# Side-chain swaps in a nanobody against a Macrococcus phosphatase-family protein

The target was a protein phosphatase 2C domain-containing protein from Macrococcus, and the sequence may cover only one domain of it.

Target sequence: MITSVLAQGVGIMNEDAVVMNEAANIYGVIDGVTSLKGILIDNITPGKRAADAVKASFEQVDNSITLNNATELANASIQTEMEALNIAINHPKDRFQCCHAVVKLHDNIADYTSSADCVIYTITKDNKVNQIVPDYSKKNESDRVRYWQDKYPGVYESDILPEEMIEAIDNAKSTANIPGGYSVMNGDVNFNQSYNRGQFDITNLSHILMTTDGFFDIERLGFEKFVQKFIHDGLDAMLDYMITKELEDIEKIHYPRVKLHDDKAAVLITF

Starting nanobody, numbered sequentially along the chain: QVQLQESGGGLVQAGGSLRLSCAASGNIFYTDFIGWYRQAPGKEREFVAAIDSGDRTYYADSVKGRFTISRDNAKNTVYLQMNSLKPEDTAVYYCASLQLGYWGQGTQVTVSS

A model of the two together, with the target as the first chain:
Amino acid sequence: MITSVLAQGVGIMNEDAVVMNEAANIYGVIDGVTSLKGILIDNITPGKRAADAVKASFEQVDNSITLNNATELANASIQTEMEALNIAINHPKDRFQCCHAVVKLHDNIADYTSSADCVIYTITKDNKVNQIVPDYSKKNESDRVRYWQDKYPGVYESDILPEEMIEAIDNAKSTANIPGGYSVMNGDVNFNQSYNRGQFDITNLSHILMTTDGFFDIERLGFEKFVQKFIHDGLDAMLDYMITKELEDIEKIHYPRVKLHDDKAAVLITF
Amino acid sequence: QVQLQESGGGLVQAGGSLRLSCAASGNIFYTDFIGWYRQAPGKEREFVAAIDSGDRTYYADSVKGRFTISRDNAKNTVYLQMNSLKPEDTAVYYCASLQLGYWGQGTQVTVSS
Repeated sequence: MITSVLAQGVGIMNEDAVVMNEAANIYGVIDGVTSLKGILIDNITPGKRAADAVKASFEQVDNSITLNNATELANASIQTEMEALNIAINHPKDRFQCCHAVVKLHDNIADYTSSADCVIYTITKDNKVNQIVPDYSKKNESDRVRYWQDKYPGVYESDILPEEMIEAIDNAKSTANIPGGYSVMNGDVNFNQSYNRGQFDITNLSHILMTTDGFFDIERLGFEKFVQKFIHDGLDAMLDYMITKELEDIEKIHYPRVKLHDDKAAVLITF
Repeated sequence: QVQLQESGGGLVQAGGSLRLSCAASGNIFYTDFIGWYRQAPGKEREFVAAIDSGDRTYYADSVKGRFTISRDNAKNTVYLQMNSLKPEDTAVYYCASLQLGYWGQGTQVTVSS
């Protein structure tokens, strides 16, 4: 049984997406990268364009493709989108970008690929949680928000960013898909060498959970208890829980973060 | 500039009911979360209830089953129906436009034992 949730945060459109390809047994989540500049191309954000292109690519393939090849085709579809729109690329940040976490099920094995902030958990029949991909994304965001707010009070309420902050963002984004950097689907062939990939046995699993970073351990329960709550409560109840806890932290003091509500996507596979 | 106006506060005996209203000076309730928060003397402001643009509702545990948030789009107004009131519900209640960051001036609710 496969369930999913998808919810828009405070932005103008939902840049998260879910992949549901029953014919190829490919399932997962996509997280479109939000631009701080608020740029729209034909009334659609770059992050949504990347997420939609990648979703469409994963959902068009049949069962004969390997997940690695499907992932690399999905990345190439972003390049095709940018070329069709005549996007000028002078810096990696100019590219449309998204992150992903997907699995392909076959026999007693799940193949997986992932990038950046999207996460994969497995849950055994005796309720043991394993991280296939580490989840540091929201803590890292919280640390960055604290650092910049301390240095430039009010910066996240301003349309104009300090030059130092712009340079820091540009420097971080210049490491996309290079050794020592981070992996991101952005249409660049360098992605094909940088994404996480592997496989795991599903025989002893009760669930696979894939989430975007809109689902995070806001109460600091610990990742095992947080993921077990997904399984016990189900995806709809977890969505309500997350939004309620975010509303209880409206000033973003308890858990410093950029947005009150980020876009949220999750896919839960139950065996 | 959007202005939020709360009304409906007052004095009520424990077990009683009140209905708070939050009227907005603009058509923002279609596109934003509207929330009720409360603050008792000497305490931090706390979440009570919210309603999103799709009419999905959210409640603090302390008020679930007793309070109901609703929206009337024709009147551009959000309501908080408060039933089975307790002395610990005594507070100033604030309406907020969560995405836009606007807050009303608040309305006093006092629940006598």

All structures and outcomes here are model predictions, and none has been checked by experiment.

## Trial 1: Phe33Trp and Gln99Trp

Swapping in Phe33Trp in CDR1 and Gln99Trp in CDR3 left predicted binding essentially unchanged. Phe33 had rested against the target's Ile243 and His261. Trp33 kept both contacts, reached the target's Gly9 and Val10, and hydrogen-bonded to the Gly9 backbone.

Trp99 lay along the target's Val10, Gly11 and Ile12, but lacked the hydrogen bond that Gln99 had made to the Val10 backbone. The larger rings touched more of the target for no net benefit, so the starting design remained the template, the running best on which each trial was built.

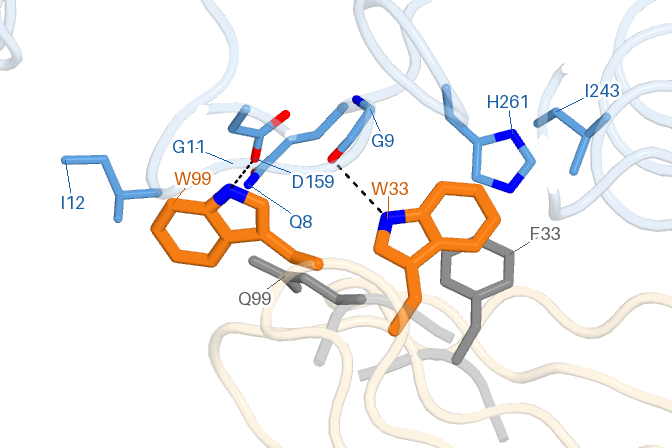
Phe33Trp and Gln99Trp near the target's Gly9, Gly11, Ile12, Ile243 and His261, with old side chains in gray, new ones in orange and target residues in blue. Here and below, any dashes link polar atoms that lie close in one sampled model; some don't hold up in repeat predictions, and the text doesn't count them.

## Trial 2: Phe29Ile and Leu98Ile

With Phe29Ile in CDR1 and Leu98Ile in CDR3, predicted binding was stronger, and this design became the template. Position 29 had no lasting contact with the target before or after. Leu98 had leaned on the target's Ile250, whereas Ile98 met both Ile250 and Leu247.

Nearby, the nanobody's Phe33 gained a contact with Leu247 while its Ala50 lost one, and Gln99 gave up its hydrogen bond. Isoleucine branches closer to the backbone than leucine and may have fitted this hydrophobic patch differently, but neither swap could be credited alone.

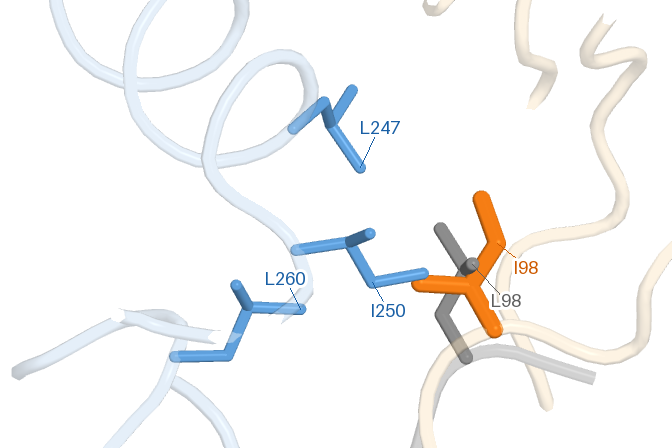
Leu98Ile beside the target's Leu247, Ile250 and Leu260.

## Trial 3: Arg56Leu and Tyr59Leu

The CDR2 swaps Arg56Leu and Tyr59Leu were predicted to destabilize the complex severely and were dropped. Arg56 had formed a salt bridge with the target's Asp240 while lying against Leu239, and Tyr59 had only grazed the target's Thr244. The variant could not be placed reliably on the target. Leucine has no charge to offer an aspartate, which made the missing arginine the likelier cause.

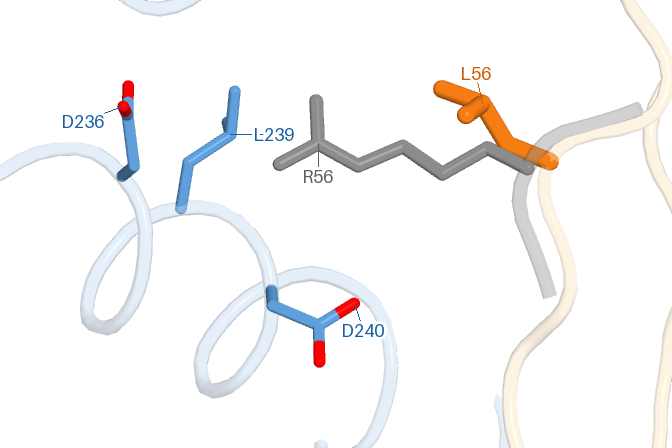
Arg56Leu with the target's Asp236, Leu239 and Asp240.

## Trial 4: Tyr58Phe and Tyr59Ser

The design carrying Tyr58Phe and Tyr59Ser was about level with the template by the score, and it was not kept. Phe58 covered the target's Ile243 and Leu247 just as tyrosine had, suggesting that the ring mattered more than the hydroxyl. Ser59, like Tyr59, merely brushed the target's Thr244, so a large side chain seemed unnecessary there.

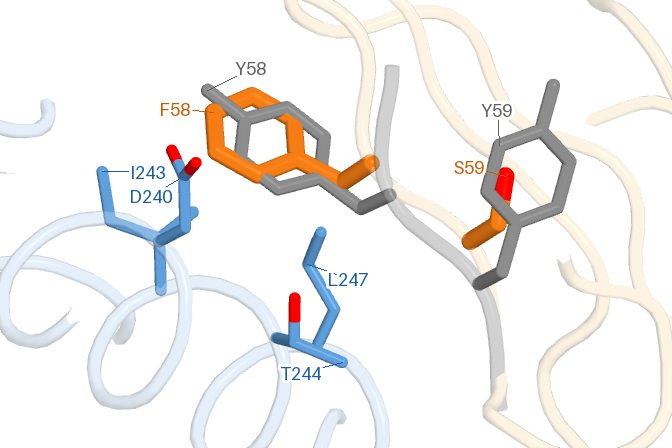
Tyr58Phe and Tyr59Ser beside the target's Asp240, Ile243, Thr244 and Leu247.

## Trial 5: Phe33Glu and Gln99Asn

Predicted binding became much stronger with Phe33Glu and Gln99Asn, and both entered the template. Phe33 had nestled against the target's Ile243, Leu247 and His261. Glu33 traded that packing for a hydrogen bond to His261. The shorter Asn99 stayed against the target's Val10, and the nanobody's Ala50 regained its contact with Leu247.

A carboxylate is a good partner for a histidine ring, so this spot may reward a directed polar bond more than aromatic bulk. Asn99 could also have contributed.

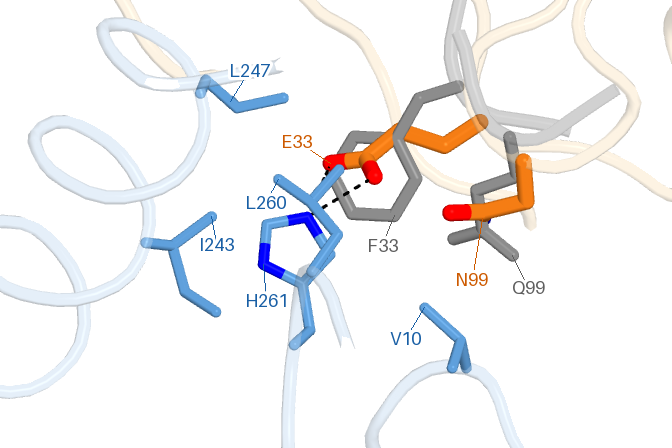
Phe33Glu and Gln99Asn among the target's Val10, Ile243, Leu247, Leu260 and His261.

## Trial 6: Glu33Thr and Arg56Asn

Glu33Thr together with Arg56Asn made the design far inferior by the score, leaving the template as it was. In the template, Glu33 bonded to the target's His261. Arg56 now formed salt bridges with the target's Asp236 and Asp240, hydrogen-bonded to the Asp236 backbone and touched Leu239.

The variant had no dependable binding geometry. Threonine and asparagine are polar but short and neutral, and probably could not replace either long, charged side chain.

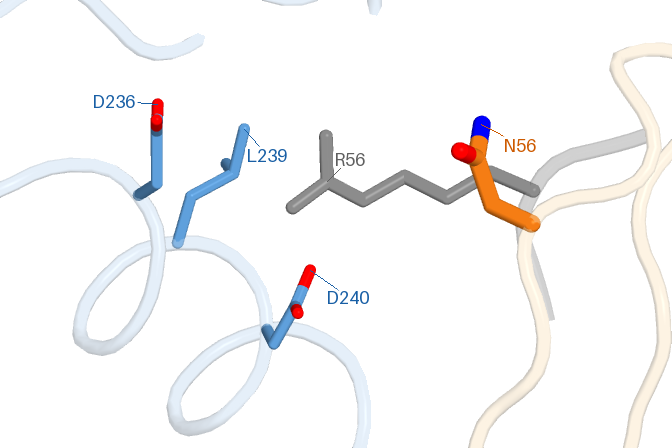
Arg56Asn near the target's Asp236, Leu239 and Asp240.

## Trial 7: Arg56Tyr and Tyr59Thr

Under Arg56Tyr and Tyr59Thr, predicted binding was much weaker, and neither swap was retained. Tyr56 only skimmed the target's Asp240, replacing none of arginine's bonds, and the nanobody's Tyr58 lost its own contact with that aspartate. Thr59 stayed at the fringe of the target's Thr244. Since position 59 had already tolerated serine, the result pointed to position 56, where size without positive charge seemed insufficient.

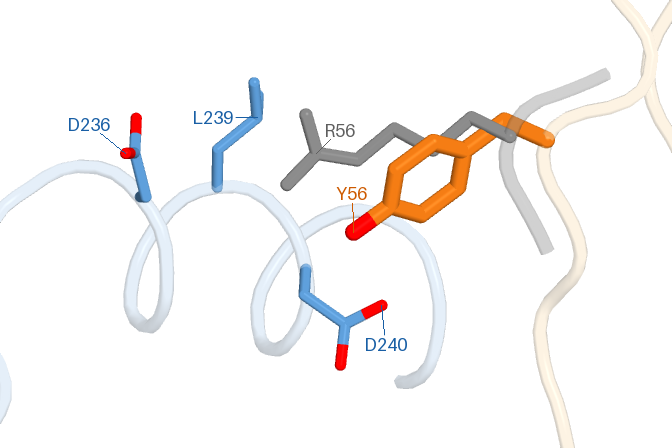
Arg56Tyr facing the target's Asp236, Leu239 and Asp240.

## Trial 8: Ile34Val and Ile98Leu

Ile34Val in CDR1 and Ile98Leu in CDR3 had no clear effect on the predicted stability of the complex, so the template stood. Neither residue at position 34 engaged the target consistently. Leu98 kept the contact with the target's Ile250 and exchanged Leu247 for Leu260. Either isomer appeared to suit this patch, a reason for caution in attributing the gain in trial 2 to Ile98.

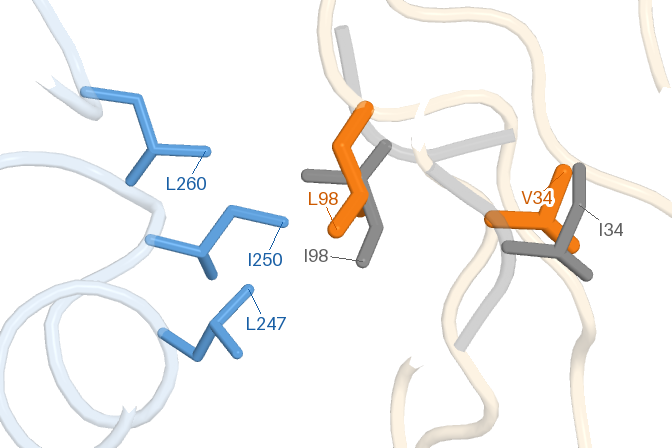
Ile98Leu and Ile34Val, with the target's Leu247, Ile250 and Leu260.

## Trial 9: Arg56Ser and Tyr58His

Combining Arg56Ser with Tyr58His gave a design that was inferior by the score and was set aside. Ser56 held none of arginine's contacts with the target's Asp236, Leu239 and Asp240. His58 still lay over the target's Ile243 and Leu247 and added a hydrogen bond to Asp240, which also gained a salt bridge from the nanobody's Lys64. These substitute partners may explain why the setback was milder than in the earlier trials that removed Arg56.

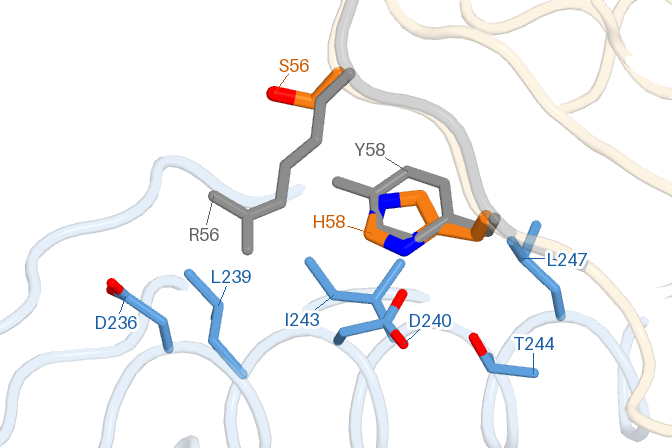
Tyr58His and Arg56Ser alongside the target's Asp236, Leu239, Asp240, Ile243, Thr244 and Leu247.

## Trial 10: Thr31Gly and Glu33Ala

The CDR1 pair Thr31Gly and Glu33Ala was predicted to destabilize the complex greatly and was discarded. Position 31 had no stable target contact in either form, while Ala33 lost the hydrogen bond to the target's His261 and gained nothing in return.

The nanobody also shifted on the target, costing Arg56 its bond to the Asp236 backbone and Tyr58 its contact with Asp240. Glu33 may therefore have helped fix the overall orientation, although glycine could also have loosened the loop.

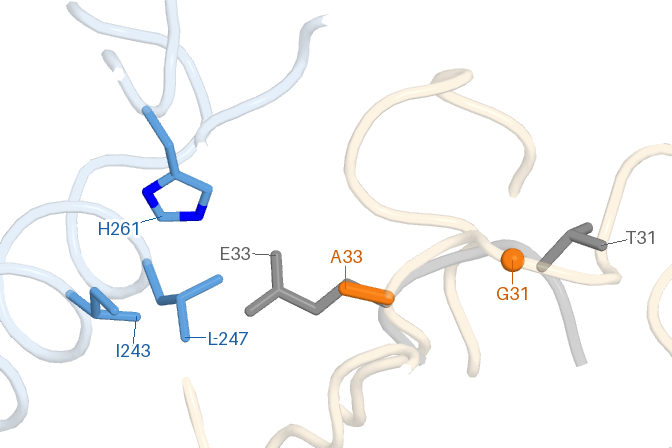
Glu33Ala and Thr31Gly, with the target's Ile243, Leu247 and His261.

## Trial 11: Ala50Trp and Tyr58Asn

After Ala50Trp and Tyr58Asn in CDR2, predicted binding was far weaker, and the template was retained. Ala50 had sat against the target's Leu247, with Tyr58 spanning the target's Asp240, Ile243 and Leu247. No trustworthy arrangement emerged for the variant. Tryptophan may have crowded a space suited to a methyl group, while asparagine lacked the ring that tyrosine, phenylalanine and histidine had all laid on this helix.

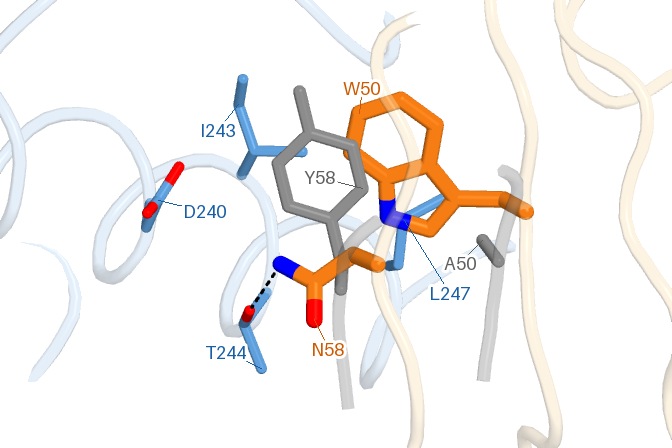
Tyr58Asn and Ala50Trp near the target's Asp240, Ile243, Thr244 and Leu247.

## Trial 12: Tyr30Ser and Leu100His

Tyr30Ser in CDR1 and Leu100His in CDR3 were predicted to stabilize the complex, and the pair joined the template. Neither position had a persistent target contact before or after, and the nanobody's Ile98 lost its contact with the target's Ile250. The contacts did not explain the gain, though an indirect effect on loop shape was possible.

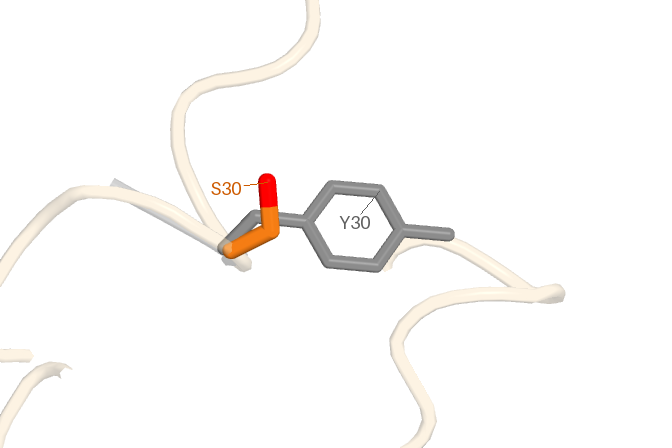
Tyr30Ser, with no target residue close enough to be drawn.

## Trial 13: Ala50Asp and Arg56Asn

By the score, Ala50Asp with Arg56Asn was greatly inferior, so neither was carried forward. Ala50 had touched the target's Leu247, and Arg56 had bonded to the target's Asp240 and the Asp236 backbone. The variant's position on the target was too uncertain to assign new contacts. Placing a negative charge by a leucine and removing a positive one from beside two aspartates were both plausible causes.

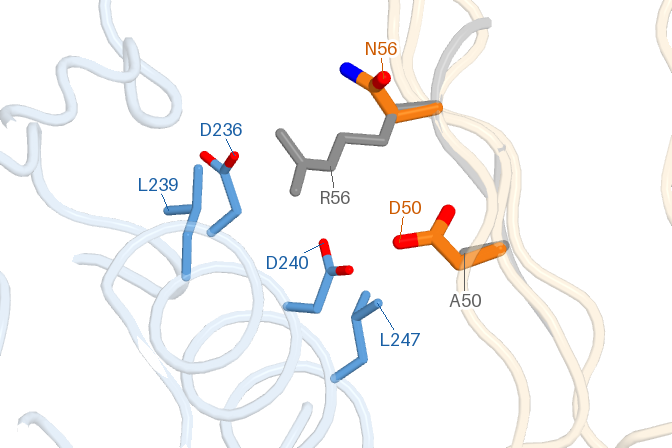
Ala50Asp and Arg56Asn laid onto the earlier design's pose, with the target's Asp236, Leu239, Asp240 and Leu247.

## Trial 14: Ala50Met and Asn99Val

Introducing Ala50Met and Asn99Val made predicted binding much weaker, and the template stayed in place. Met50 still met the target's Leu247, Val99 still met Val10, and the nanobody's Ile98 recovered its contact with Ile250. These contacts offered no clear reason for the drop. Every replacement for Ala50 had been larger and had come with a steep decline, hinting at limited room, though each had a companion swap.

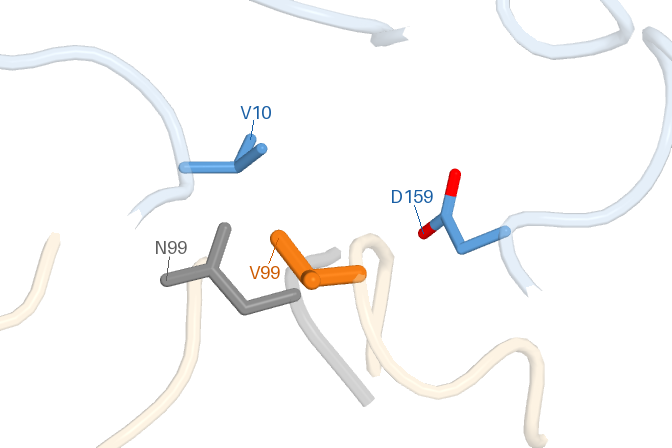
Asn99Val beside the target's Val10 and Asp159.

## What this target wants from a binder

The best design came from trial 12 and carried Phe29Ile, Tyr30Ser, Phe33Glu, Leu98Ile, Gln99Asn and Leu100His. It was far superior to the start by the score, and its interface was predicted with confidence.

Final nanobody: QVQLQESGGGLVQAGGSLRLSCAASGNIISTDEIGWYRQAPGKEREFVAAIDSGDRTYYADSVKGRFTISRDNAKNTVYLQMNSLKPEDTAVYYCASINHGYWGQGTQVTVSS

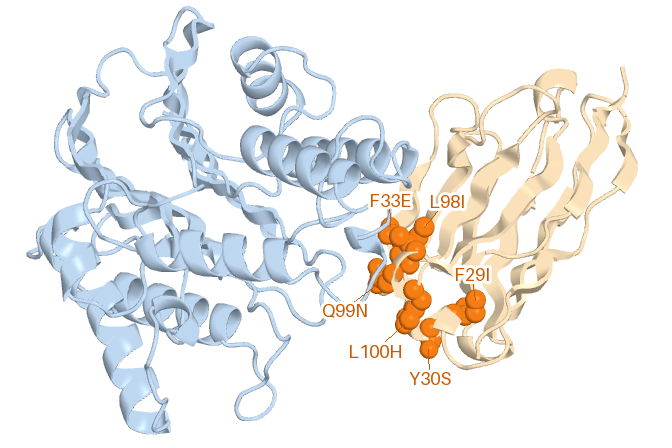
The whole final complex, with the target in pale blue, the nanobody in pale orange and the side chains that differ from the start as orange spheres.

The predictions favored hydrophobic packing on the target's helix around Ile243 and Leu247, flanked by specific polar bonds. On the nanobody, that meant a small alanine at 50, an aromatic ring at 58, and isoleucine or leucine at 98. Arg56 paired with the target's Asp240 and the Asp236 backbone, Glu33 bonded to His261, and Asn99 rested on Val10.

The nanobody's framework also carried the interface, although it was never varied. Tyr37 hydrogen-bonded to the target's Leu247 backbone and, with Trp103, contacted Ile250. Phe47 covered Thr244, Leu247 and Glu248, and Arg45 formed a salt bridge with Glu251.

Because swaps always came in pairs, the lessons for single positions remained inferences. The predictions argued most consistently against replacing Arg56, enlarging Ala50, or shortening Glu33 to a neutral residue, and they showed no net reward for tryptophans at 33 and 99.